User: How does this starting antibody Fv sit on its target, a DUF1934 domain-containing protein from Fusobacterium?

Target: MGGTAIKGNFILKIKDSYNEESFEKLAGEMEGELKEDIENINFFLKNSQNEYSIKLENKELSLIRNSENKLNINLKFNGEKNNFFYKIENFKQNFLVLGEKYSYNIKNKSFEFSYLLLDENHDEINKITITVEQL

Starting design: VH: QVQLVQSGAEVKKPGASVKVSCKAFGYTFIFYYIHWVRQAPGQGLEWVGWINPLFANTNYAQKFQGRVTMTRDTSISTAYMELSRLRSDDTAVYYCARKPFKRRHFDIWGQGTMVTVSS VL: DIQMTQSPSSVSASVGDRVTIACRASESIGNQLNWYQQRPGKAPQLLIYAASNLESGVPSRFSGSGSGTDFTLTINSLQPEDFATYYCQQSERYPRTFGGGTKLEIK

The predicted pose of the binder on its target:
């Protein structure tokens, strides 16, 4: 993961399985070997509300968001589910997450990954797609 | 019993802000989007925006962008809508409505909160 | 934005009548059309989703049909509690948009 980090502005988009879509503008940096069959990419992005660390390495992805709480999502893209422990103040809920795919679009300068969000009974709650686009 | 209970009526002057609350009962709050819809007296329904309580991400109708803020407090299962720089044509009943993640419709609505903006 | 046009804007009918309400979208929305009932002074309530699916607990005298741009809500054998305003709403794209409403009044 050595090499020069690219600093700039980014848009993070979150889309669910029913086209519910939101976005936020972030500043920060990315580092990685940018190709369509991407193997490594690392983002550190922030704005006044949120701080994100997104790292793809060894076909695994970690997403950490620091804000009012710390969200920590770890994805494998090999059919294995991971625990996702959601906690804010006195509320907590356990989920399972299952990585589906990731890719880099050279034309759009965007990294995209998707995962299933499952309940404790392994039933699908939602499918989430996150796109990080360099501006 | 599944329900959404909103805060009481508000009377505001132009230029002020209002914050309406929407408390959820009888279901898992973070599994459903909360939408806000308003209805001016004698008029139809207008979508304002949504919040996903799980991630706190939002989507606002363009006409409200920059004036509306939607938040939530998961510890008390409550969503909020704050509208700033009020003007007389913001006078309306403001509804919160629940939308399941895998559906596109609102299945449960709050009772509404009348917001009156007058000089 | 997708414009939703309802007709008629109002209709007078008697208990036992059959009433049909039309809703037209300015561009195709597939089957992503919902119907809500609003009684005076009350919040809207879902009747029909995805054009033709009856919400749980809604009487079978309500039905919906249509796809693309043209949709219909039908109420068979009106009951006293059916006198309300009816709104269609498209859920294909954001912003979600509503029809102007159809007020159903007792004759």
């Amino acid at each position: 993961m050595g090499g020069t980090a690219i600093k700039g502005n980014f848009i993070l988009k979150i889309k669910d399985s029913y086209n519910e879509e939101s976005f936020e503008k972030l500043a920060g940096e990315m580092e990685g070997e940018l190709k369509e069959d991407i193997e490594n990419i690392n983002f550190f992005l922030k704005n006044s509300q949120n701080e994100y660390s997104i790292k793809l390495e060894n076909k695994e992805l970690s997403l950490i968001r620091n804000s009012e709480n710390k969200l920590n999502i770890n994805l494998k893209f090999n059919g294995e589910k991971n625990n996702f422990f959601y906690k804010i103040e006195n509320f907590k809920q356990n989920f399972l997450v299952l990585g589906e795919k990731y890719s880099y679009n050279i034309k759009n300068k965007s990294f995209e990954f998707s995962y299933l969000l499952l309940d404790e009974n392994h039933d699908e709650i939602n499918k989430i797609t996150i796109t990080v686009e360099q501006l | 019993q599944v329900q959404l209970v909103q805060s009481g009526a508000e009377v505001k002057k132009p230029g002020a802000s209002v914050k309406v609350s929407c408390k959820a009962f009888g279901y898992t709050f973070i599994f459903y989007y909360i939408h806000w819809v308003r209805q001016a007296p004698g008029q139809g329904l207008e979508w304002v925006g949504w919040i996903n309580p799980l991630f706190a991400n939002t989507n606002y109708a363009q006409k409200f962008q920059g004036r509306v803020t939607m938040t939530r407090d998961t510890s008390i299962s409550t969503a909020y809508m704050e509208l700033s720089r009020l003007r007389s044509d913001d006078t309306a009943v403001y509804y919160c409505a629940r939308k399941p993640f895998k559906r596109r419709h609102f299945d449960i609505w709050g009772q509404g909160t009348m917001v009156t903006v007058s000089s | 934005d997708i414009q939703m046009t309802q007709s008629p804007s109002s209709v007078s009918a008697s208990v036992g009548d059959r009433v049909t309400i039309a809703c037209r979208a300015s561009e195709s929305i597939g089957n992503q059309l919902n119907w809500y009932q609003q009684r005076p002074g009350k919040a809207p309530q879902l009747l029909i989703y995805a054009a033709s699916n009856l919400e749980s607990g809604v009487p079978s005298r309500f039905s919906g049909s249509g796809s693309g741009t043209d949709f219909t809500l039908t109420i068979n054998s009106l009951q006293p509690e059916d006198f309300a305003t009816y709104y269609c709403q498209q859920s294909e794209r954001y912003p979600r948009t509503f029809g102007g409403g159809t007020k159903l009044e007792i004759k």

Expert: All structures and binding effects here are predicted from modelled interfaces, not measured. Numbering is sequential along each chain; H: and L: mark the antibody's heavy and light chains, and target residues have no prefix.

The antibody lies mostly across target strands. H:Ile30, H:Phe31 and H:Leu54 cover a hydrophobic patch including Tyr86, Phe91 and Phe95. H:Tyr33, H:Trp50, H:Lys99 and L:Tyr94 surround the acidic Glu20, while CDR-H3 reaches Tyr18 and Ile125.

User: What does H:Phe101Gln do in the first round?

Expert: It is predicted to be neutral, so the start remains the working design. In CDR-H3, phenylalanine rests against Ile125 and Asn126, whereas glutamine meets only Ile125. The ring's contact with Asn126 seems to add little.

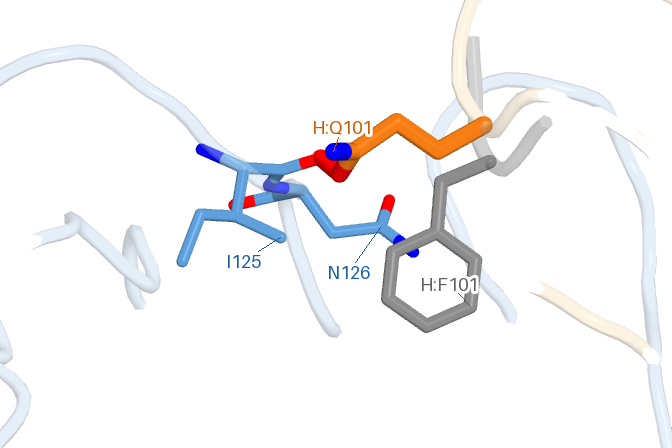
H:Phe101Gln beside Ile125 and Asn126, with the old side chain gray, the new one orange and target residues blue. The close-ups each come from a single predicted structure, whose polar contacts are dashed; the text follows the consensus of the predictions, so the two can differ.

User: What about H:Phe31Tyr/H:Phe55Ser/H:Arg104Ile?

Expert: This scores far below the working design and is dropped. Beforehand, H:Phe31 lies against Phe95 and Ile125, H:Phe55 hydrogen-bonds through its backbone to Arg65, and H:Arg104 grazes Asn19. The variant cannot be placed reliably on the target, so no new contacts explain the loss.

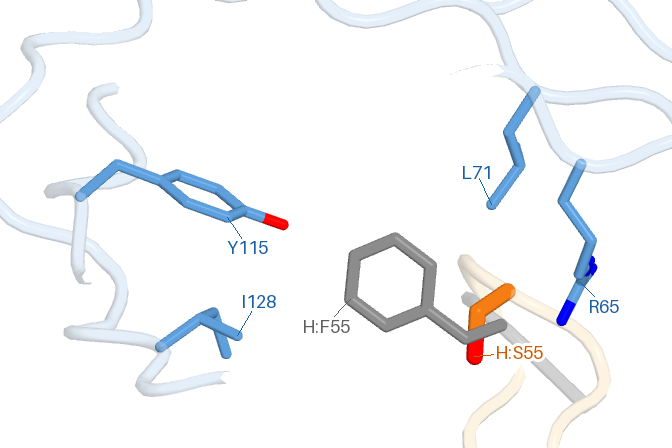
H:Phe55Ser with Arg65, Leu71, Tyr115 and Ile128.

User: And H:Ile30Val/H:Phe31Ile, in CDR-H1?

Expert: The pair is computed to be favorable and enters the working design. Valine keeps isoleucine's contacts with Tyr86, Phe91 and Phe95 but leaves Gln93. H:Ile31 covers Phe95 and Ile125 as the ring did, and H:Phe55 gains contact with Ile73. Smaller branched side chains may fit this aromatic surface more comfortably, though neither swap is tested alone.

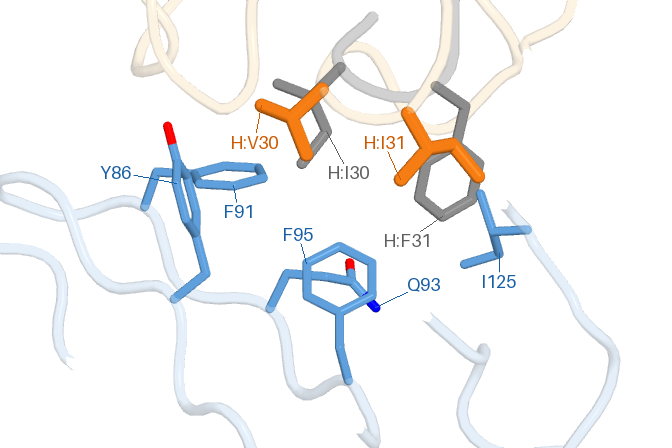
H:Ile30Val/H:Phe31Ile with Tyr86, Phe91, Gln93, Phe95 and Ile125.

User: How does H:Ala56His/H:Lys99Asn/H:Arg104Leu fare?

Expert: It is predicted to be strongly deleterious and is not kept. Histidine adds a hydrogen bond to Glu68, and leucine settles against Tyr18, which arginine only brushed. However, asparagine gives up lysine's salt bridge to Glu20, and H:Phe101 leaves Asn126. Losing the lysine may be the main cost, even though L:Arg96 now pairs with Glu20.

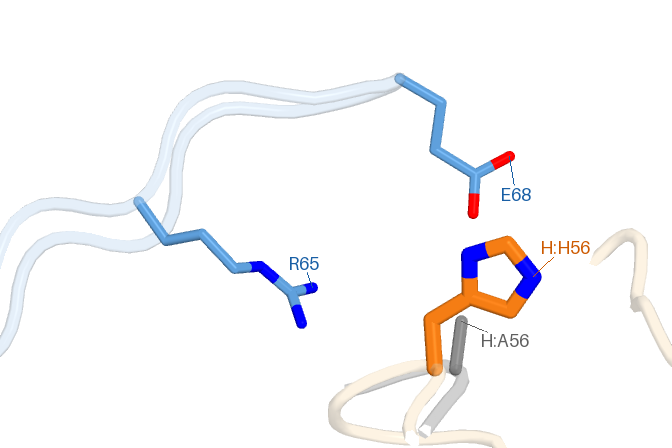
H:Ala56His with Arg65 and Glu68.

User: What happens with H:Lys99Asp alone?

Expert: It scores far below the working design, so lysine stays. This CDR-H3 position loses its packing and salt bridge with Glu20, and H:Asn57 no longer rests on Ser22. Aspartate makes no lasting contact and is probably repelled by the glutamate.

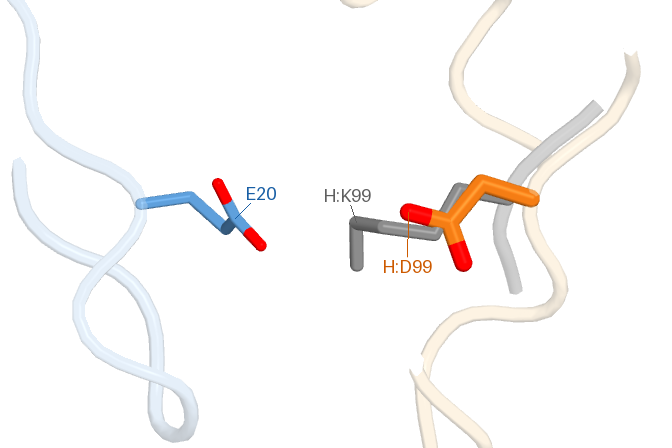
H:Lys99Asp with Glu20.

User: And H:Phe55Leu/H:Lys99Asp/L:Glu92Asp?

Expert: The combination is computed to be highly unfavorable and is discarded. In the working design, H:Phe55 lies against Arg65, Leu71 and Ile73, H:Lys99 pairs with Glu20, and L:Glu92 has no steady partner. The variant's placement is too uncertain to read contacts from, but H:Lys99Asp could account for the loss, given its effect alone.

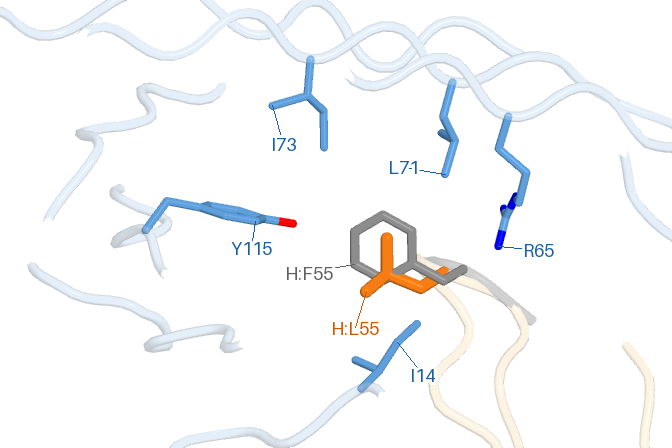
H:Phe55Leu with Ile14, Arg65, Leu71, Ile73 and Tyr115.

User: What does L:Tyr94Gln do in CDR-L3?

Expert: It scores above the working design and is carried forward. Tyrosine hydrogen-bonds to Glu20; glutamine still lies against that residue but bonds to the backbone of Glu21. L:Arg96 also gains a salt bridge to Glu20, and H:Thr74 meets Phe91. A slim, flexible amide may suit the strand's exposed backbone better than a bulky ring.

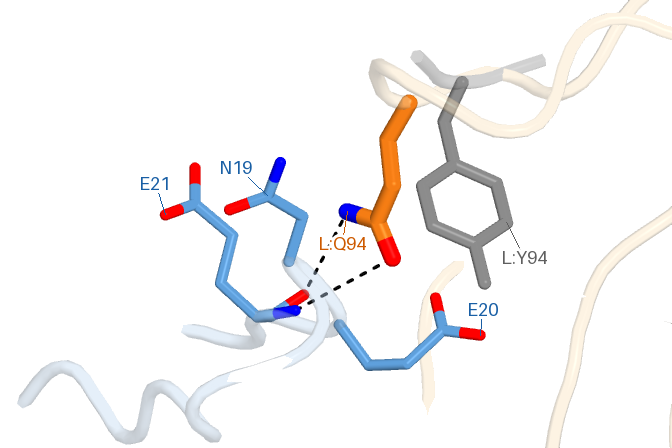
L:Tyr94Gln with Asn19, Glu20 and Glu21.

User: How about H:His35Lys/H:Trp50Arg/L:Glu92His?

Expert: This round is predicted to be deleterious, and nothing is kept. Lysine and arginine replace hydrogen bonds to Glu20 with salt bridges, while L:His92 preserves a backbone bond to Asn19. Tryptophan's broad contact with Glu20, Glu21 and Ser22 disappears. Extra salt bridges may not repay the lost packing and the cost of crowding positive charges together.

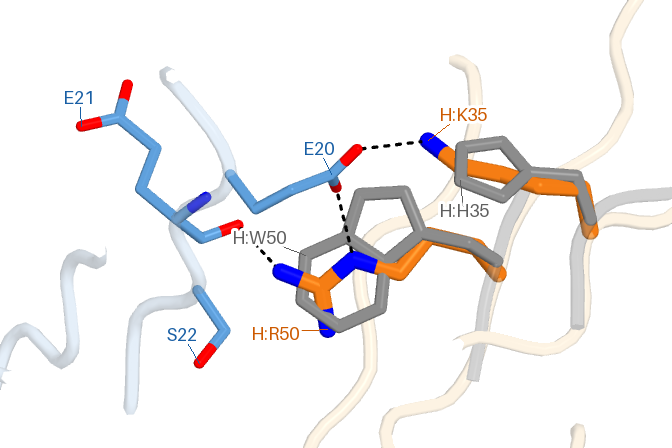
H:Trp50Arg/H:His35Lys with Glu20, Glu21 and Ser22.

User: What about H:Phe55Met, in CDR-H2?

Expert: It scores about level with the working design, which keeps phenylalanine. Methionine retains the backbone bond to Arg65 and the contact with Leu71, losing that with Ile128. A flexible hydrophobic side chain apparently can stand in for the ring.

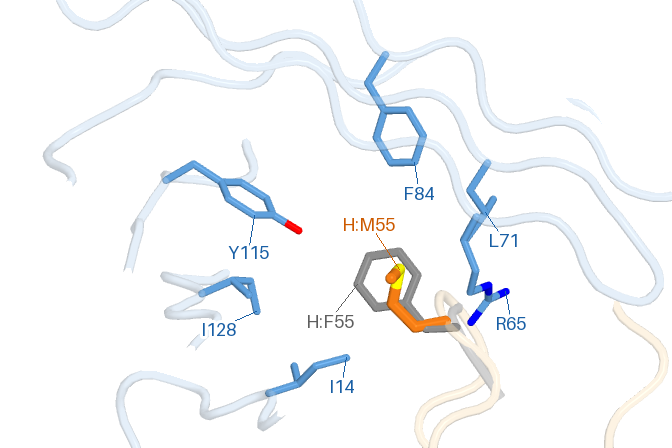
H:Phe55Met with Arg65, Leu71, Phe84 and Ile128.

User: And H:Tyr33Arg/L:Gln94Tyr?

Expert: The pair is computed to be strongly unfavorable and is set aside. In CDR-H1, arginine forms salt bridges with Asp16 and Glu20, where tyrosine hydrogen-bonded to the former and leaned on the latter. Meanwhile, L:Tyr94 trades the Glu21 backbone bond for one to Glu20, and H:Trp50 loses its own bond to Glu20. Either swap could be unsettling this polar network.

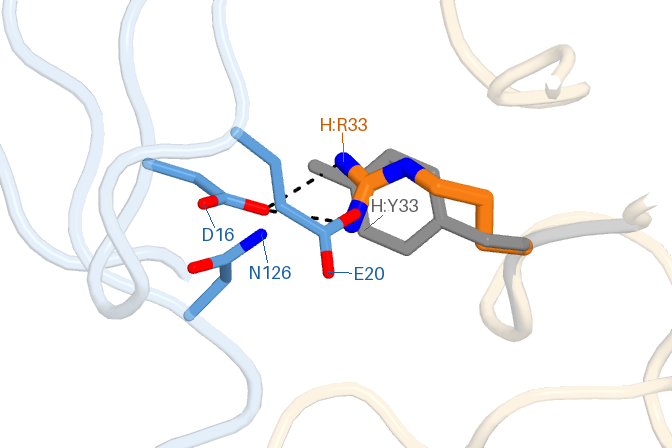
H:Tyr33Arg with Asp16, Glu20 and Asn126.

User: What comes of H:Leu54Asp/H:Phe55Leu/H:Phe101Tyr?

Expert: It scores below the working design and is dropped. Aspartate adds a hydrogen bond to Tyr86 but loses leucine's packing against Tyr86 and Phe95, and H:Arg72 stops bonding to Tyr86. H:Leu55 shifts from Leu71 and Ile128 to Ile14, while H:Tyr101 keeps phenylalanine's contacts. Placing a charge on the aromatic patch is a plausible cost, though it is not isolated.

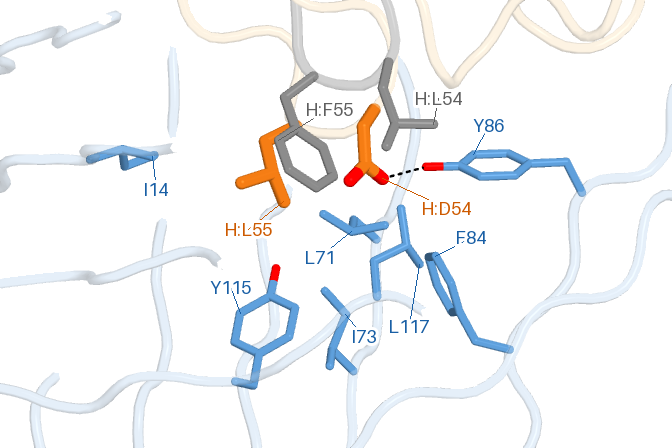
H:Phe55Leu/H:Leu54Asp with Ile14, Leu71, Ile73, Phe84 and Tyr86.

User: How does H:Ala56Ser/L:Gln94Tyr compare?

Expert: It is predicted to be deleterious, so the working design stands. Serine, like alanine, only skims the target. Tyrosine again bonds to Glu20 instead of the Glu21 backbone, and H:Arg104 comes away from Tyr18. The reversion is the likelier cause, since it undoes a favorable swap.

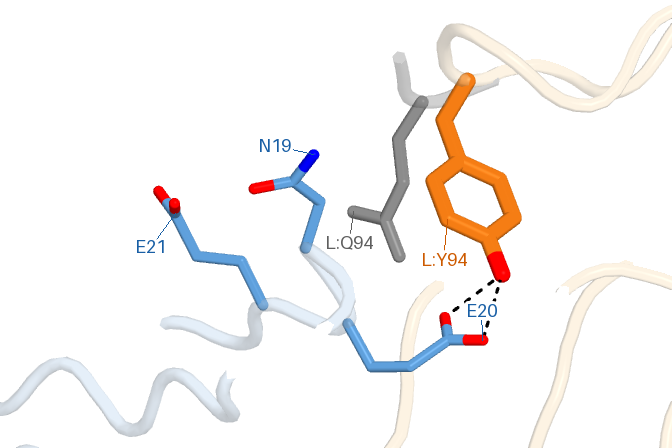
L:Gln94Tyr with Asn19, Glu20 and Glu21.

User: And L:Asn53Ser, in CDR-L2?

Expert: The swap is predicted to be neutral and is not adopted. Neither side chain makes lasting contact with the target, which probably explains why.

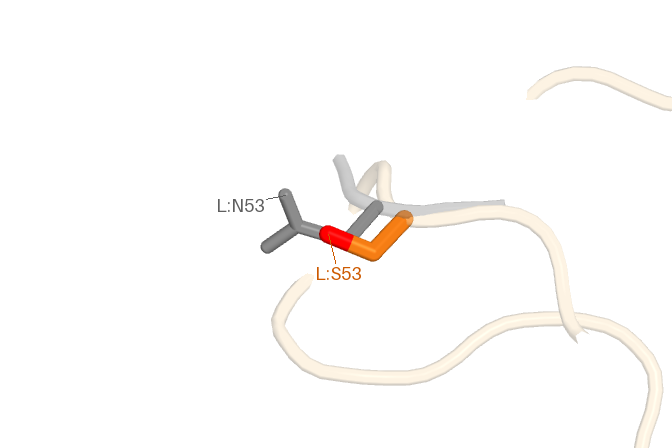
L:Asn53Ser, with no target residue near enough to draw.

User: What about H:Pro100Glu/H:Phe101Gln/L:Gly30Ser?

Expert: This set is predicted to be beneficial and joins the working design. Neither H:Glu100 nor L:Ser30 steadily touches the target, just like the residues they replace. H:Gln101 keeps Ile125 but leaves Asn126, while packing is also lost between H:Lys99 and Glu20 and between H:Lys102 and Tyr18. The contacts do not explain the gain. Replacing proline and glycine might alter loop shape, but that is conjecture.

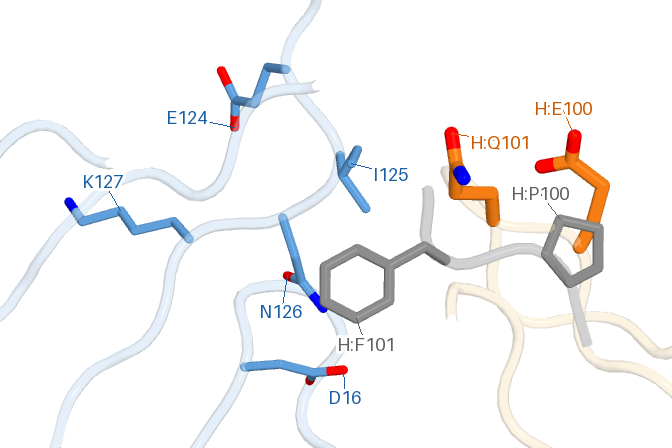
H:Phe101Gln/H:Pro100Glu with Asp16, Glu124, Ile125, Asn126 and Lys127.

User: How does H:Trp50His/H:Arg104Ala do?

Expert: It scores far below the working design and is rejected. In CDR-H2, histidine bonds to Glu20 and the Glu21 backbone but lacks tryptophan's packing from Glu20 to Ser22. Alanine hardly reaches Tyr18, where arginine rested, and H:Tyr33 loses its bond to Asp16. Both swaps shrink side chains, so lost surface coverage is a reasonable explanation.

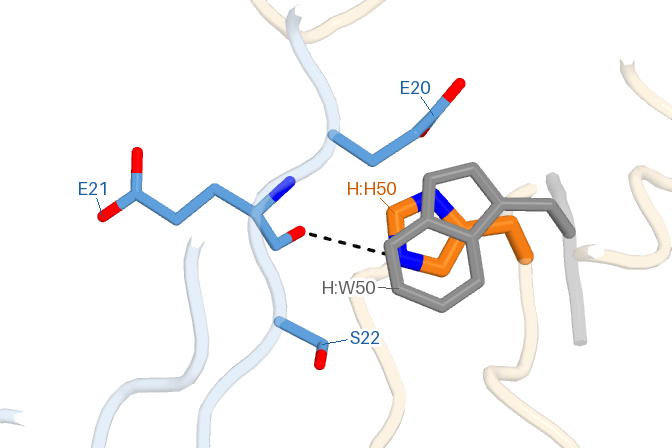
H:Trp50His with Glu20, Glu21 and Ser22.

User: And H:Gln101Phe/L:Gln94Tyr?

Expert: Together they are computed to be very unfavorable, so both glutamines stay. Phenylalanine regains Asn126, but tyrosine gives up the packing and backbone bond with Glu21. H:Trp50 also leaves Ser22, H:Phe55 leaves Phe84, and H:Arg104 leaves Tyr18. Earlier rounds point toward the tyrosine, although the phenylalanine may contribute here.

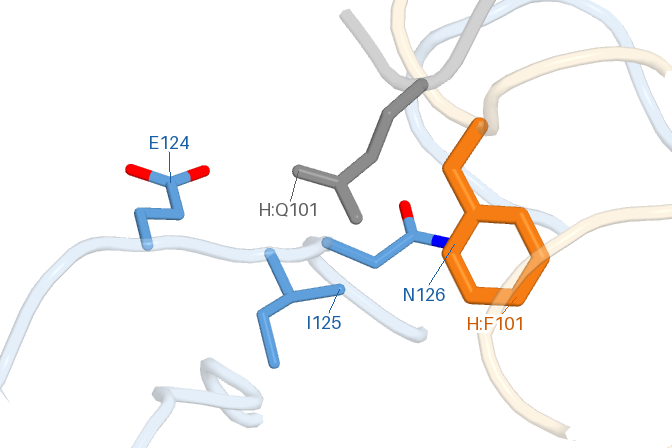
H:Gln101Phe with Glu124, Ile125 and Asn126.

User: Which design is best overall?

Expert: The one carrying H:Ile30Val/H:Phe31Ile/H:Pro100Glu/H:Phe101Gln/L:Gly30Ser/L:Tyr94Gln. It scores far above the start, and its interface is predicted with confidence.

Final design: VH: QVQLVQSGAEVKKPGASVKVSCKAFGYTFVIYYIHWVRQAPGQGLEWVGWINPLFANTNYAQKFQGRVTMTRDTSISTAYMELSRLRSDDTAVYYCARKEQKRRHFDIWGQGTMVTVSS VL: DIQMTQSPSSVSASVGDRVTIACRASESISNQLNWYQQRPGKAPQLLIYAASNLESGVPSRFSGSGSGTDFTLTINSLQPEDFATYYCQQSERQPRTFGGGTKLEIK

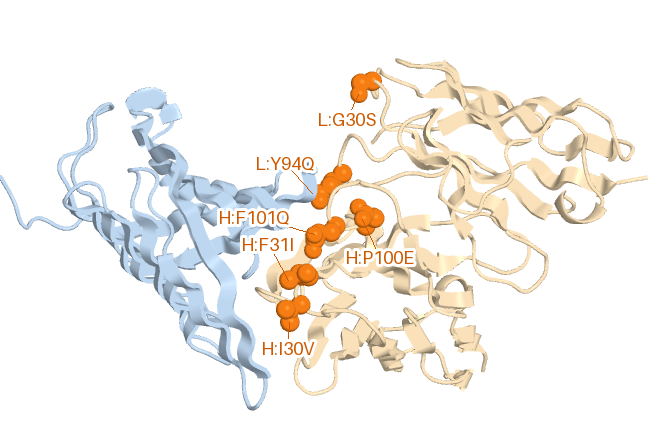
The whole final complex, with the target pale blue, the binder pale orange and side chains that differ from the start as orange spheres.

User: What does this target want from a binder?

Expert: On the patch around Tyr86, Phe91 and Phe95, the predictions favor compact hydrophobic side chains: H:Val30, H:Ile31 and H:Leu54. Beside Leu71, they accept H:Phe55 or methionine. Ile125 needs no aromatic partner at H:101, and glutamine there is favored in combination with H:Glu100 and L:Ser30.

Around Glu20, they favor broad aromatic packing from H:Tyr33 and H:Trp50, with positive charge from H:Lys99 and L:Arg96. In the final model, the arginine holds the salt bridge, while the lysine joins H:Arg104 against Tyr18. The clearest single gain is L:Gln94, whose amide reaches the Glu21 backbone.

The predictions argue against aspartate at H:99 and tyrosine at L:94. Less certainly, because those swaps come in groups, they discourage charge at H:54, a smaller residue at H:50, and trading the aromatics around Glu20 for arginine, even when new salt bridges form.